# Nanobody variants against a plasmid maintenance system killer protein

The target was the plasmid maintenance system killer protein from Actinomycetes.

Target sequence: MQVRYDDKSLERLCTDEREMKRKRADIARKLPLRIKALEAAPNVGALRQFDPLGNWHPLTGNRVGTWAGSVSRNHRIIIRPEGGNPGVESVTVTVLEAGEDYH

Starting nanobody, numbered sequentially rather than by an antibody scheme: EVQLVESGGGLVQPGRSLTLSCAASGFTISNAFMGWYRQAPGKQRELVAAILLDEAYYADSVKGRFTISRDNAKNSIYLQMNSLRPEDTALYYCAALIVGRKPSLYWGQGTQVTVSS

Predicted structure:
């Protein structure tokens, strides 16, 4: 898929391995593979086939229209599929958050 | 060059066991996503089992019967297939998703598993 980022700081965290390890060593083992899976999957609906260990699922309530995946025991990556809700056919996603604690 | 080479397929009777092997070269498997997929004639390729770091995934149809394992020293993954059924008949593929490589699954050539009386 096409992967976009909500801001430049988030893009550096998700795409620059040295920055990721320096600032967020706690998510640096899983985050690169979550991003690689987003890039490799043909659409959002295929994420579980390309990354079955990512715990990818649509969010509800105030977060309707977004999906979460795991980057650590306590931290998640949040994406917005472009072009619908729940957006399973979307071929473009925007990363909104990476490494935020949902618990 | 990335290569994945499957082996261990064959013809077996229902209820028997097989072990599939996948030897990887051109990358280190310890930090890669590694998976076993299968494709029966006329069907889409499906994920069977996967391993990443310390976690494993199994499709519902194979839980309790199949076990994925990894040997980092041999740069290989395995699929232990127990209590085989005719519906397990398929071409089995090893696949990898690798950080720092193209954003796509790398595939082996596959090994045939046939479960028949």
């Amino acid at each position: 898929m096409q992967v976009r980022y909500d801001d430049k700081s988030l893009e550096r965290l998700c795409t620059d391995e040295r920055e990721m390890k320096r600032k967020r060593a706690d998510i640096a083992r899983k985050l690169p593979l979550r991003i690689k899976a987003l890039e490799a999957a043909p659409n959002v609906g295929a994420l579980r086939q390309f990354d079955p260990l990512g715990n990818w699922h649509p969010l509800t309530g105030n977060r309707v229209g977004t999906w979460a995946g795991s980057v650590s025991r306590n931290h998640r990556i949040i994406i917005r599929p472009e072009g619908g809700n729940p957006g399973v056919e979307s071929v473009t996603v925007t990363v909104l958050e990476a490494g935020e604690d949902y618990h | 060059e990335v290569q994945l080479v499957e082996s261990g397929g064959g013809l077996v009777q229902p209820g028997r066991s097989l072990t599939l092997s996948c030897a990887a070269s051109g990358f280190t498997i310890s930090n890669a996503f590694m998976g076993w997929y299968r494709q029966a004639p006329g069907k889409q390729r499906e994920l069977v089992a996967a391993i990443l770091l310390d976690e494993a995934y199994y499709a519902d149809s194979v839980k309790g019967r199949f076990t994925i394992s990894r040997d980092n020293a041999k740069n290989s993954i395995y699929l232990q297939m127990n209590s085989l059924r005719p519906e397990d008949t398929a071409l089995y593929y090893c696949a990898a998703l690798i950080v720092g490589r193209k954003p796509s699954l790398y595939w082996g050539q596959g090994t045939q598993v046939t479960v028949s009386s």

Every structure and effect here was a computed prediction, with nothing measured in a lab.

(1) The first variant, L53D, replaced a CDR2 leucine that lay against target R29 and K30. It was predicted to destabilize the complex greatly, and the starting design remained the current lead. No reliable binding pose emerged. Aspartate might seem suited to two basic neighbors, but in this setting its charge apparently could not make up for the lost leucine packing.

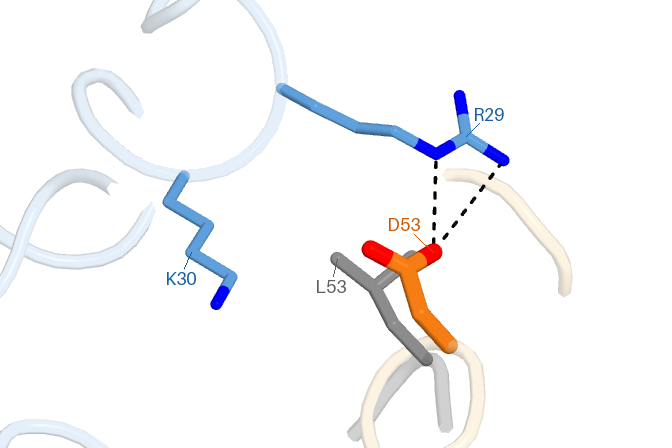
L53D beside target R29 and K30, with the old side chain gray, the new one orange and target residues blue. In every panel, a dashed line is a polar contact in that particular model; the text follows the consensus of the predictions, so the two can differ.

(2) In CDR3, I98R put arginine in place of an isoleucine that only grazed target K36. The prediction was a far less stable complex, and the edit was dropped. The nanobody could not be placed with confidence, perhaps because the isoleucine helped support the loop's shape.

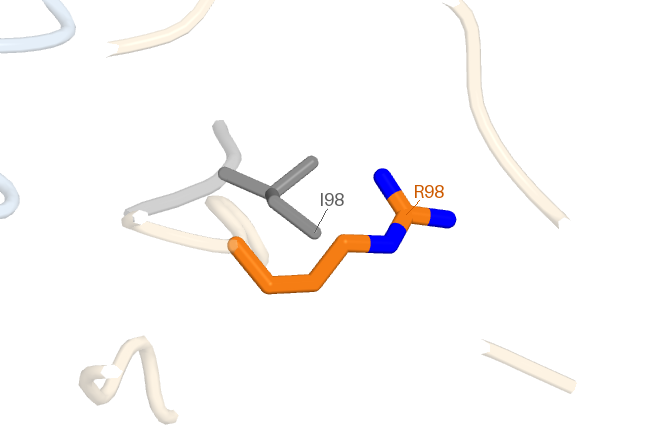
I98R, overlaid on the earlier design's pose.

(3) S104A removed the hydroxyl from a CDR3 serine that brushed target A40. This was predicted to stabilize the complex greatly, and the variant became the current lead. Alanine touched A40 just as lightly, so the contacts did not explain the gain; an effect on loop conformation was one possibility.

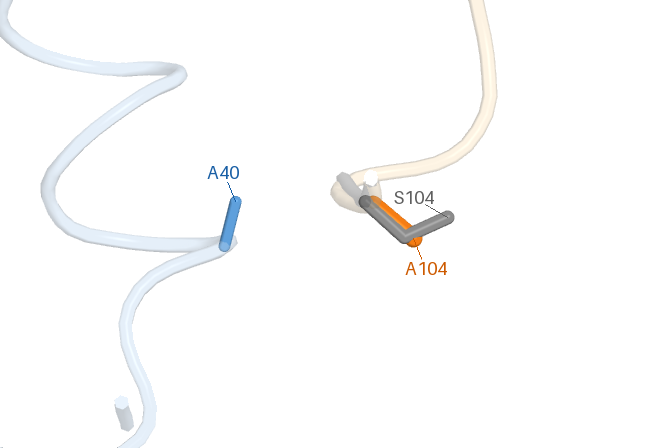
S104A next to target A40.

(4) L97A shortened a CDR3 leucine that rested on target K36 and A37. Predicted stability fell sharply against the current lead, so leucine stayed. The variant had no dependable pose, suggesting that a methyl group was too small to cover this stretch of target helix.

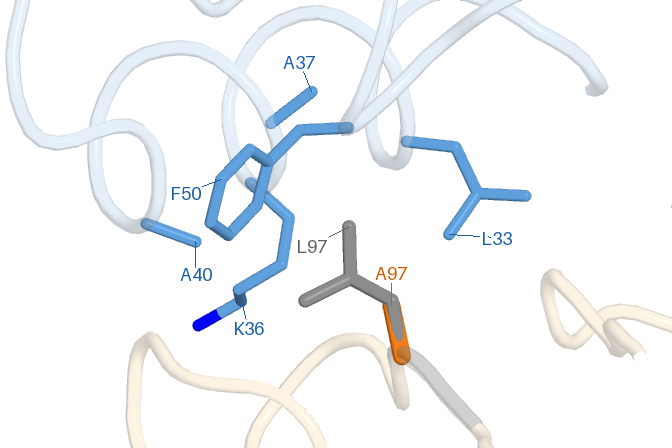
L97A on the earlier design's pose, among target L33, K36, A37, A40 and F50.

(5) I51L exchanged a CDR2 isoleucine, in marginal contact with target L53, for its isomer. The swap was predicted to destabilize the complex severely and was not kept. The binding pose became uncertain. Since size and hydrophobicity hardly changed, the side chain's branching may have mattered for the nanobody's own packing.

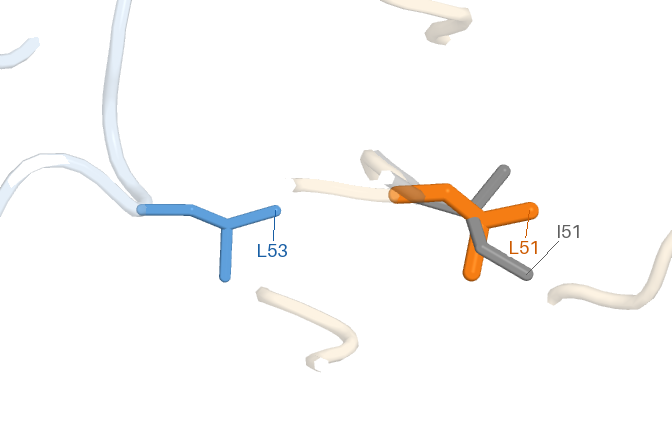
I51L near target L53, overlaid on the earlier design's pose.

(6) In CDR1, F33I replaced a phenylalanine that sat against target P52. It was predicted to stabilize the complex and joined S104A in the current lead. The isoleucine packed against target L33 and D51 instead, while binder E55 lost its contact with target L53. A smaller, branched side chain probably fitted better between the target's helix and loop.

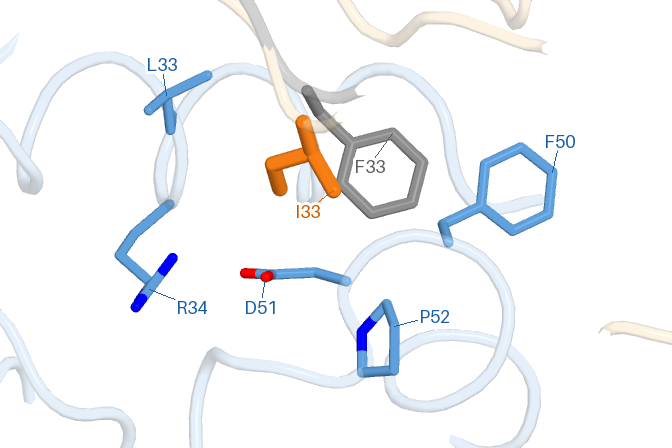
F33I with target L33, R34, F50, D51 and P52.

(7) P103L altered the CDR3 proline lying on target E39 and A40. A large destabilization was predicted, and proline was retained. No trustworthy pose was found. Proline restricts the backbone, so its loss may have loosened the loop where it met the helix.

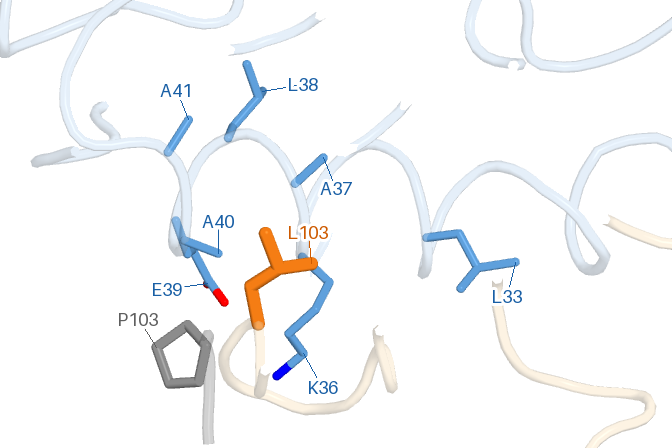
P103L on the earlier design's pose, with target residues including K36, A37, E39 and A40.

(8) Y57M replaced a CDR2 tyrosine that contacted target P52 and L53. The predicted stability of the complex was essentially unchanged, and the current lead kept its tyrosine. Methionine reached the same residues, which suggested that neither the aromatic ring nor its hydroxyl was essential.

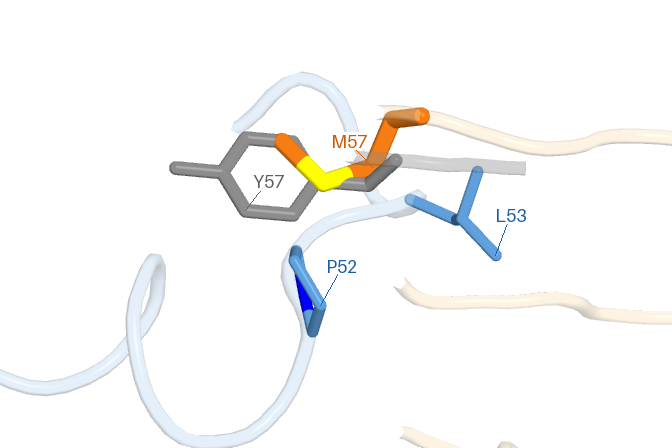
Y57M beside target P52 and L53.

(9) L105F enlarged the CDR3 leucine that leaned on target F50. The edit was predicted to destabilize the complex strongly and was set aside. Phenylalanine still met F50, but binder I33 lost contact with target D51, and target K36 lost both its packing with binder L97 and its backbone hydrogen bond with binder R101. The bulkier ring may have shifted the nanobody out of register.

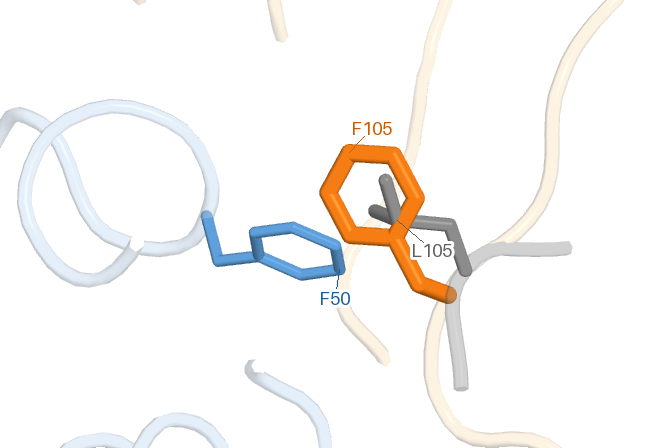
L105F next to target F50.

(10) I98V/L105D changed both the isoleucine that skimmed target K36 and the leucine on target F50. Together, the edits were predicted to destabilize the complex greatly, and neither was carried forward. The pose was unresolved. A charge facing the nonpolar F50 was a plausible cause, though the valine's share could not be separated.

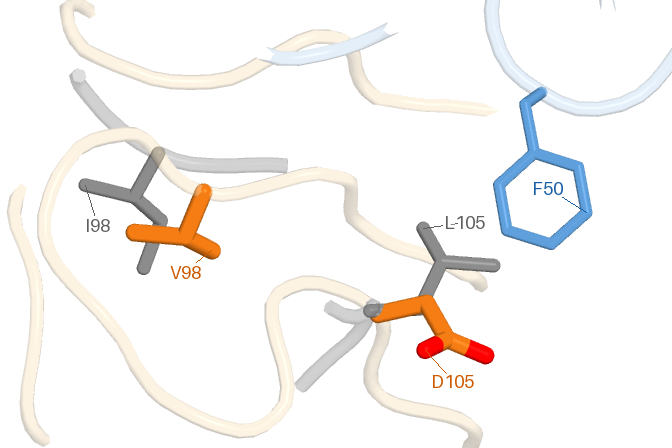
I98V/L105D, shown with target F50.

(11) L105A trimmed that same leucine, the partner of target F50. In the prediction the complex was much less stable, leaving the current lead in place. Alanine still touched F50 but presumably buried less of it. With phenylalanine also disfavored, the position seemed to need a nonpolar group of about leucine's size.

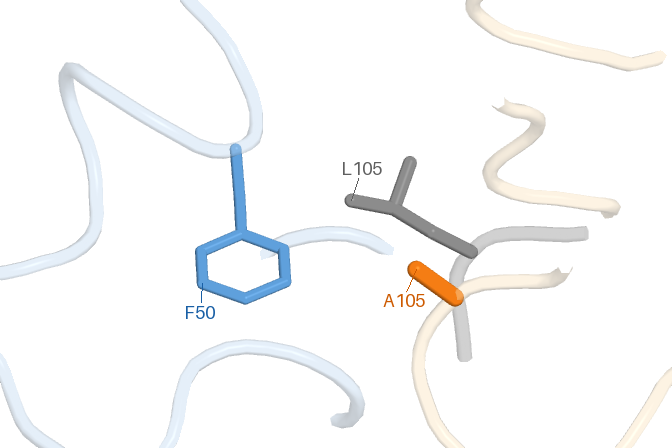
L105A beside target F50.

(12) K102W put tryptophan in place of a CDR3 lysine that scarcely reached target K36. It was predicted to destabilize the complex by a wide margin and went no further. There was no reliable pose, and the lysine's faint contact offered little explanation.

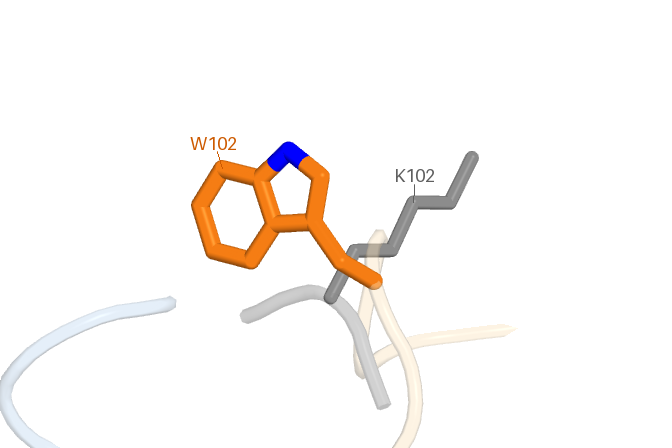
K102W, with no target residue near enough to draw.

(13) E55I/P103Y replaced the CDR2 glutamate that formed a salt bridge with target K30, along with the proline on target E39 and A40. A steep loss of stability was predicted, so both original residues stayed. The variant could not be confidently positioned. Losing the charge pair, the proline's rigidity or both could have been responsible.

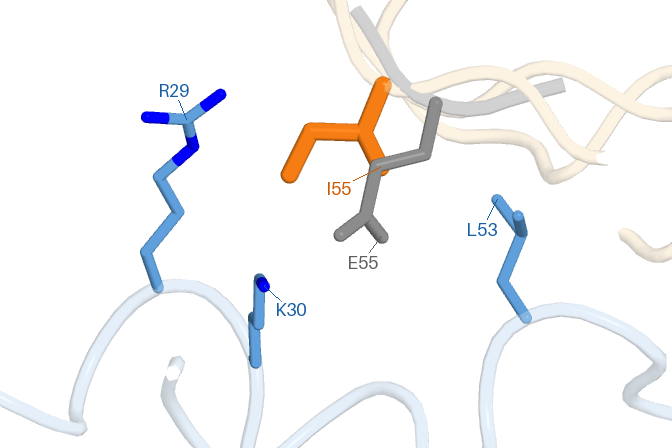
The E55I edit with target R29, K30 and L53.

(14) A32I added bulk to a CDR1 alanine in slight contact with target L33. This was predicted to destabilize the complex heavily, and alanine was kept. No convincing pose remained, possibly because isoleucine crowded the neighboring nanobody loops.

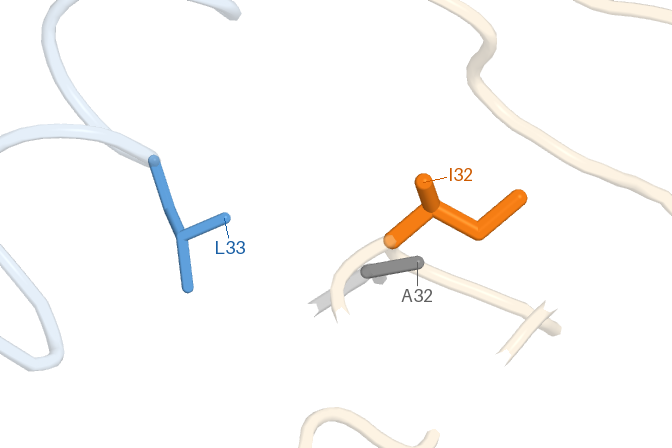
A32I near target L33.

(15) L53D/Y57D placed aspartates in CDR2, replacing the leucine that by then packed against target R29 and the tyrosine on target P52 and L53. The pair was predicted to stabilize the complex and entered the current lead. Binder D53 formed a salt bridge with target R29, while D57 only brushed the tyrosine's former partners. Binder S30 gained a backbone hydrogen bond to R29, binder E55 regained target L53, and binder I33 lost target D51. The polar contacts at R29 may have helped, yet L53D alone had been strongly disfavored in the first variant. Its effect apparently depended on Y57D, the earlier F33I and S104A, or some combination, so neither aspartate could take sole credit.

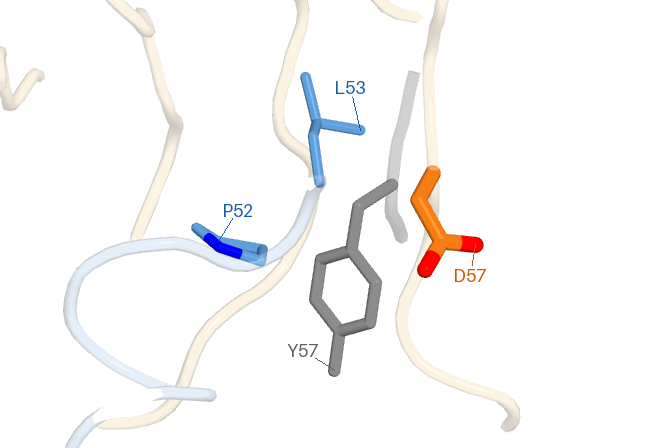
The Y57D edit beside target P52 and L53.

(16) I98D introduced an acid at the CDR3 isoleucine that lightly touched target K36. It was predicted to destabilize the complex greatly, and the current lead stood. Aspartate made no consistent target contact. Binder I33 gained target L53 and binder V99 gained target K36, but binder L52 left target L33, and binder L97 and R101 lost their hold on K36. Both charges had now fared poorly here, consistent with a hydrophobic residue supporting CDR3.

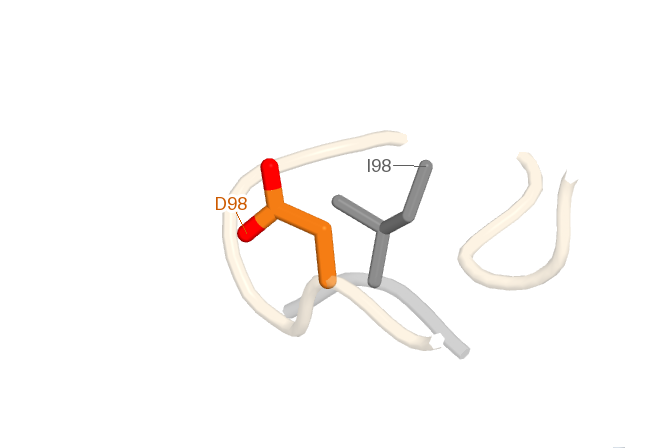
I98D, with no target residue close enough to show.

The best design overall carried F33I/L53D/Y57D/S104A. Its interface was modelled with confidence, and its complex was predicted to be far more stable than the starting one.

Final sequence: EVQLVESGGGLVQPGRSLTLSCAASGFTISNAIMGWYRQAPGKQRELVAAILDDEADYADSVKGRFTISRDNAKNSIYLQMNSLRPEDTALYYCAALIVGRKPALYWGQGTQVTVSS

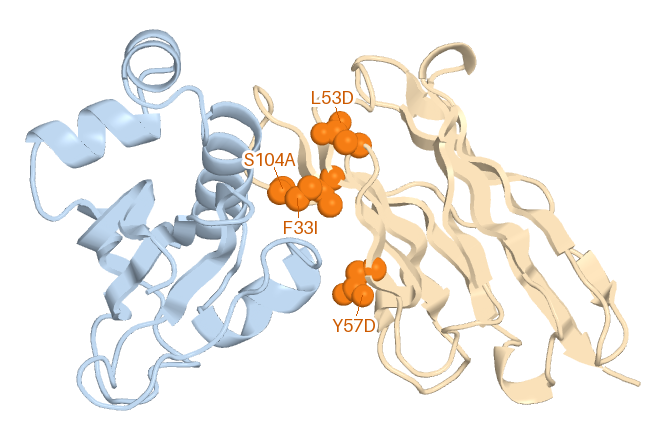
The final complex, with the target pale blue, the binder pale orange and side chains that differ from the start as orange spheres.

For this target, the predictions favored closely fitted nonpolar packing. Binder I33, L52 and V99 gathered around target L33, and binder L97 covered target K36 and A37. Proline at binder position 103 suited target E39 and A40, while leucine at 105 suited target F50 better than a larger or smaller side chain. From the nanobody's framework and CDR2, L47 and A50 met target P52, and Y37 hydrogen-bonded to the backbone of target Q49. Of these binder positions, 37, 47, 50, 52 and 99 were never varied.

Beside that packing, the favored design offered acids to the target's basic residues, pairing binder D53 with R29 and binder E55 with K30, although D53 was favored only alongside the other retained edits. Binder S30 and R101 added backbone hydrogen bonds to target R29 and K36, respectively. Elsewhere on the binder, alanine was preferred to serine at 104, and position 57 tolerated change.

The predictions argued against shrinking binder L97, resizing L105, replacing P103 or putting a charge at I98. They also favored keeping binder A32, I51 and K102, which hardly touched the target but proved sensitive to the edits tried.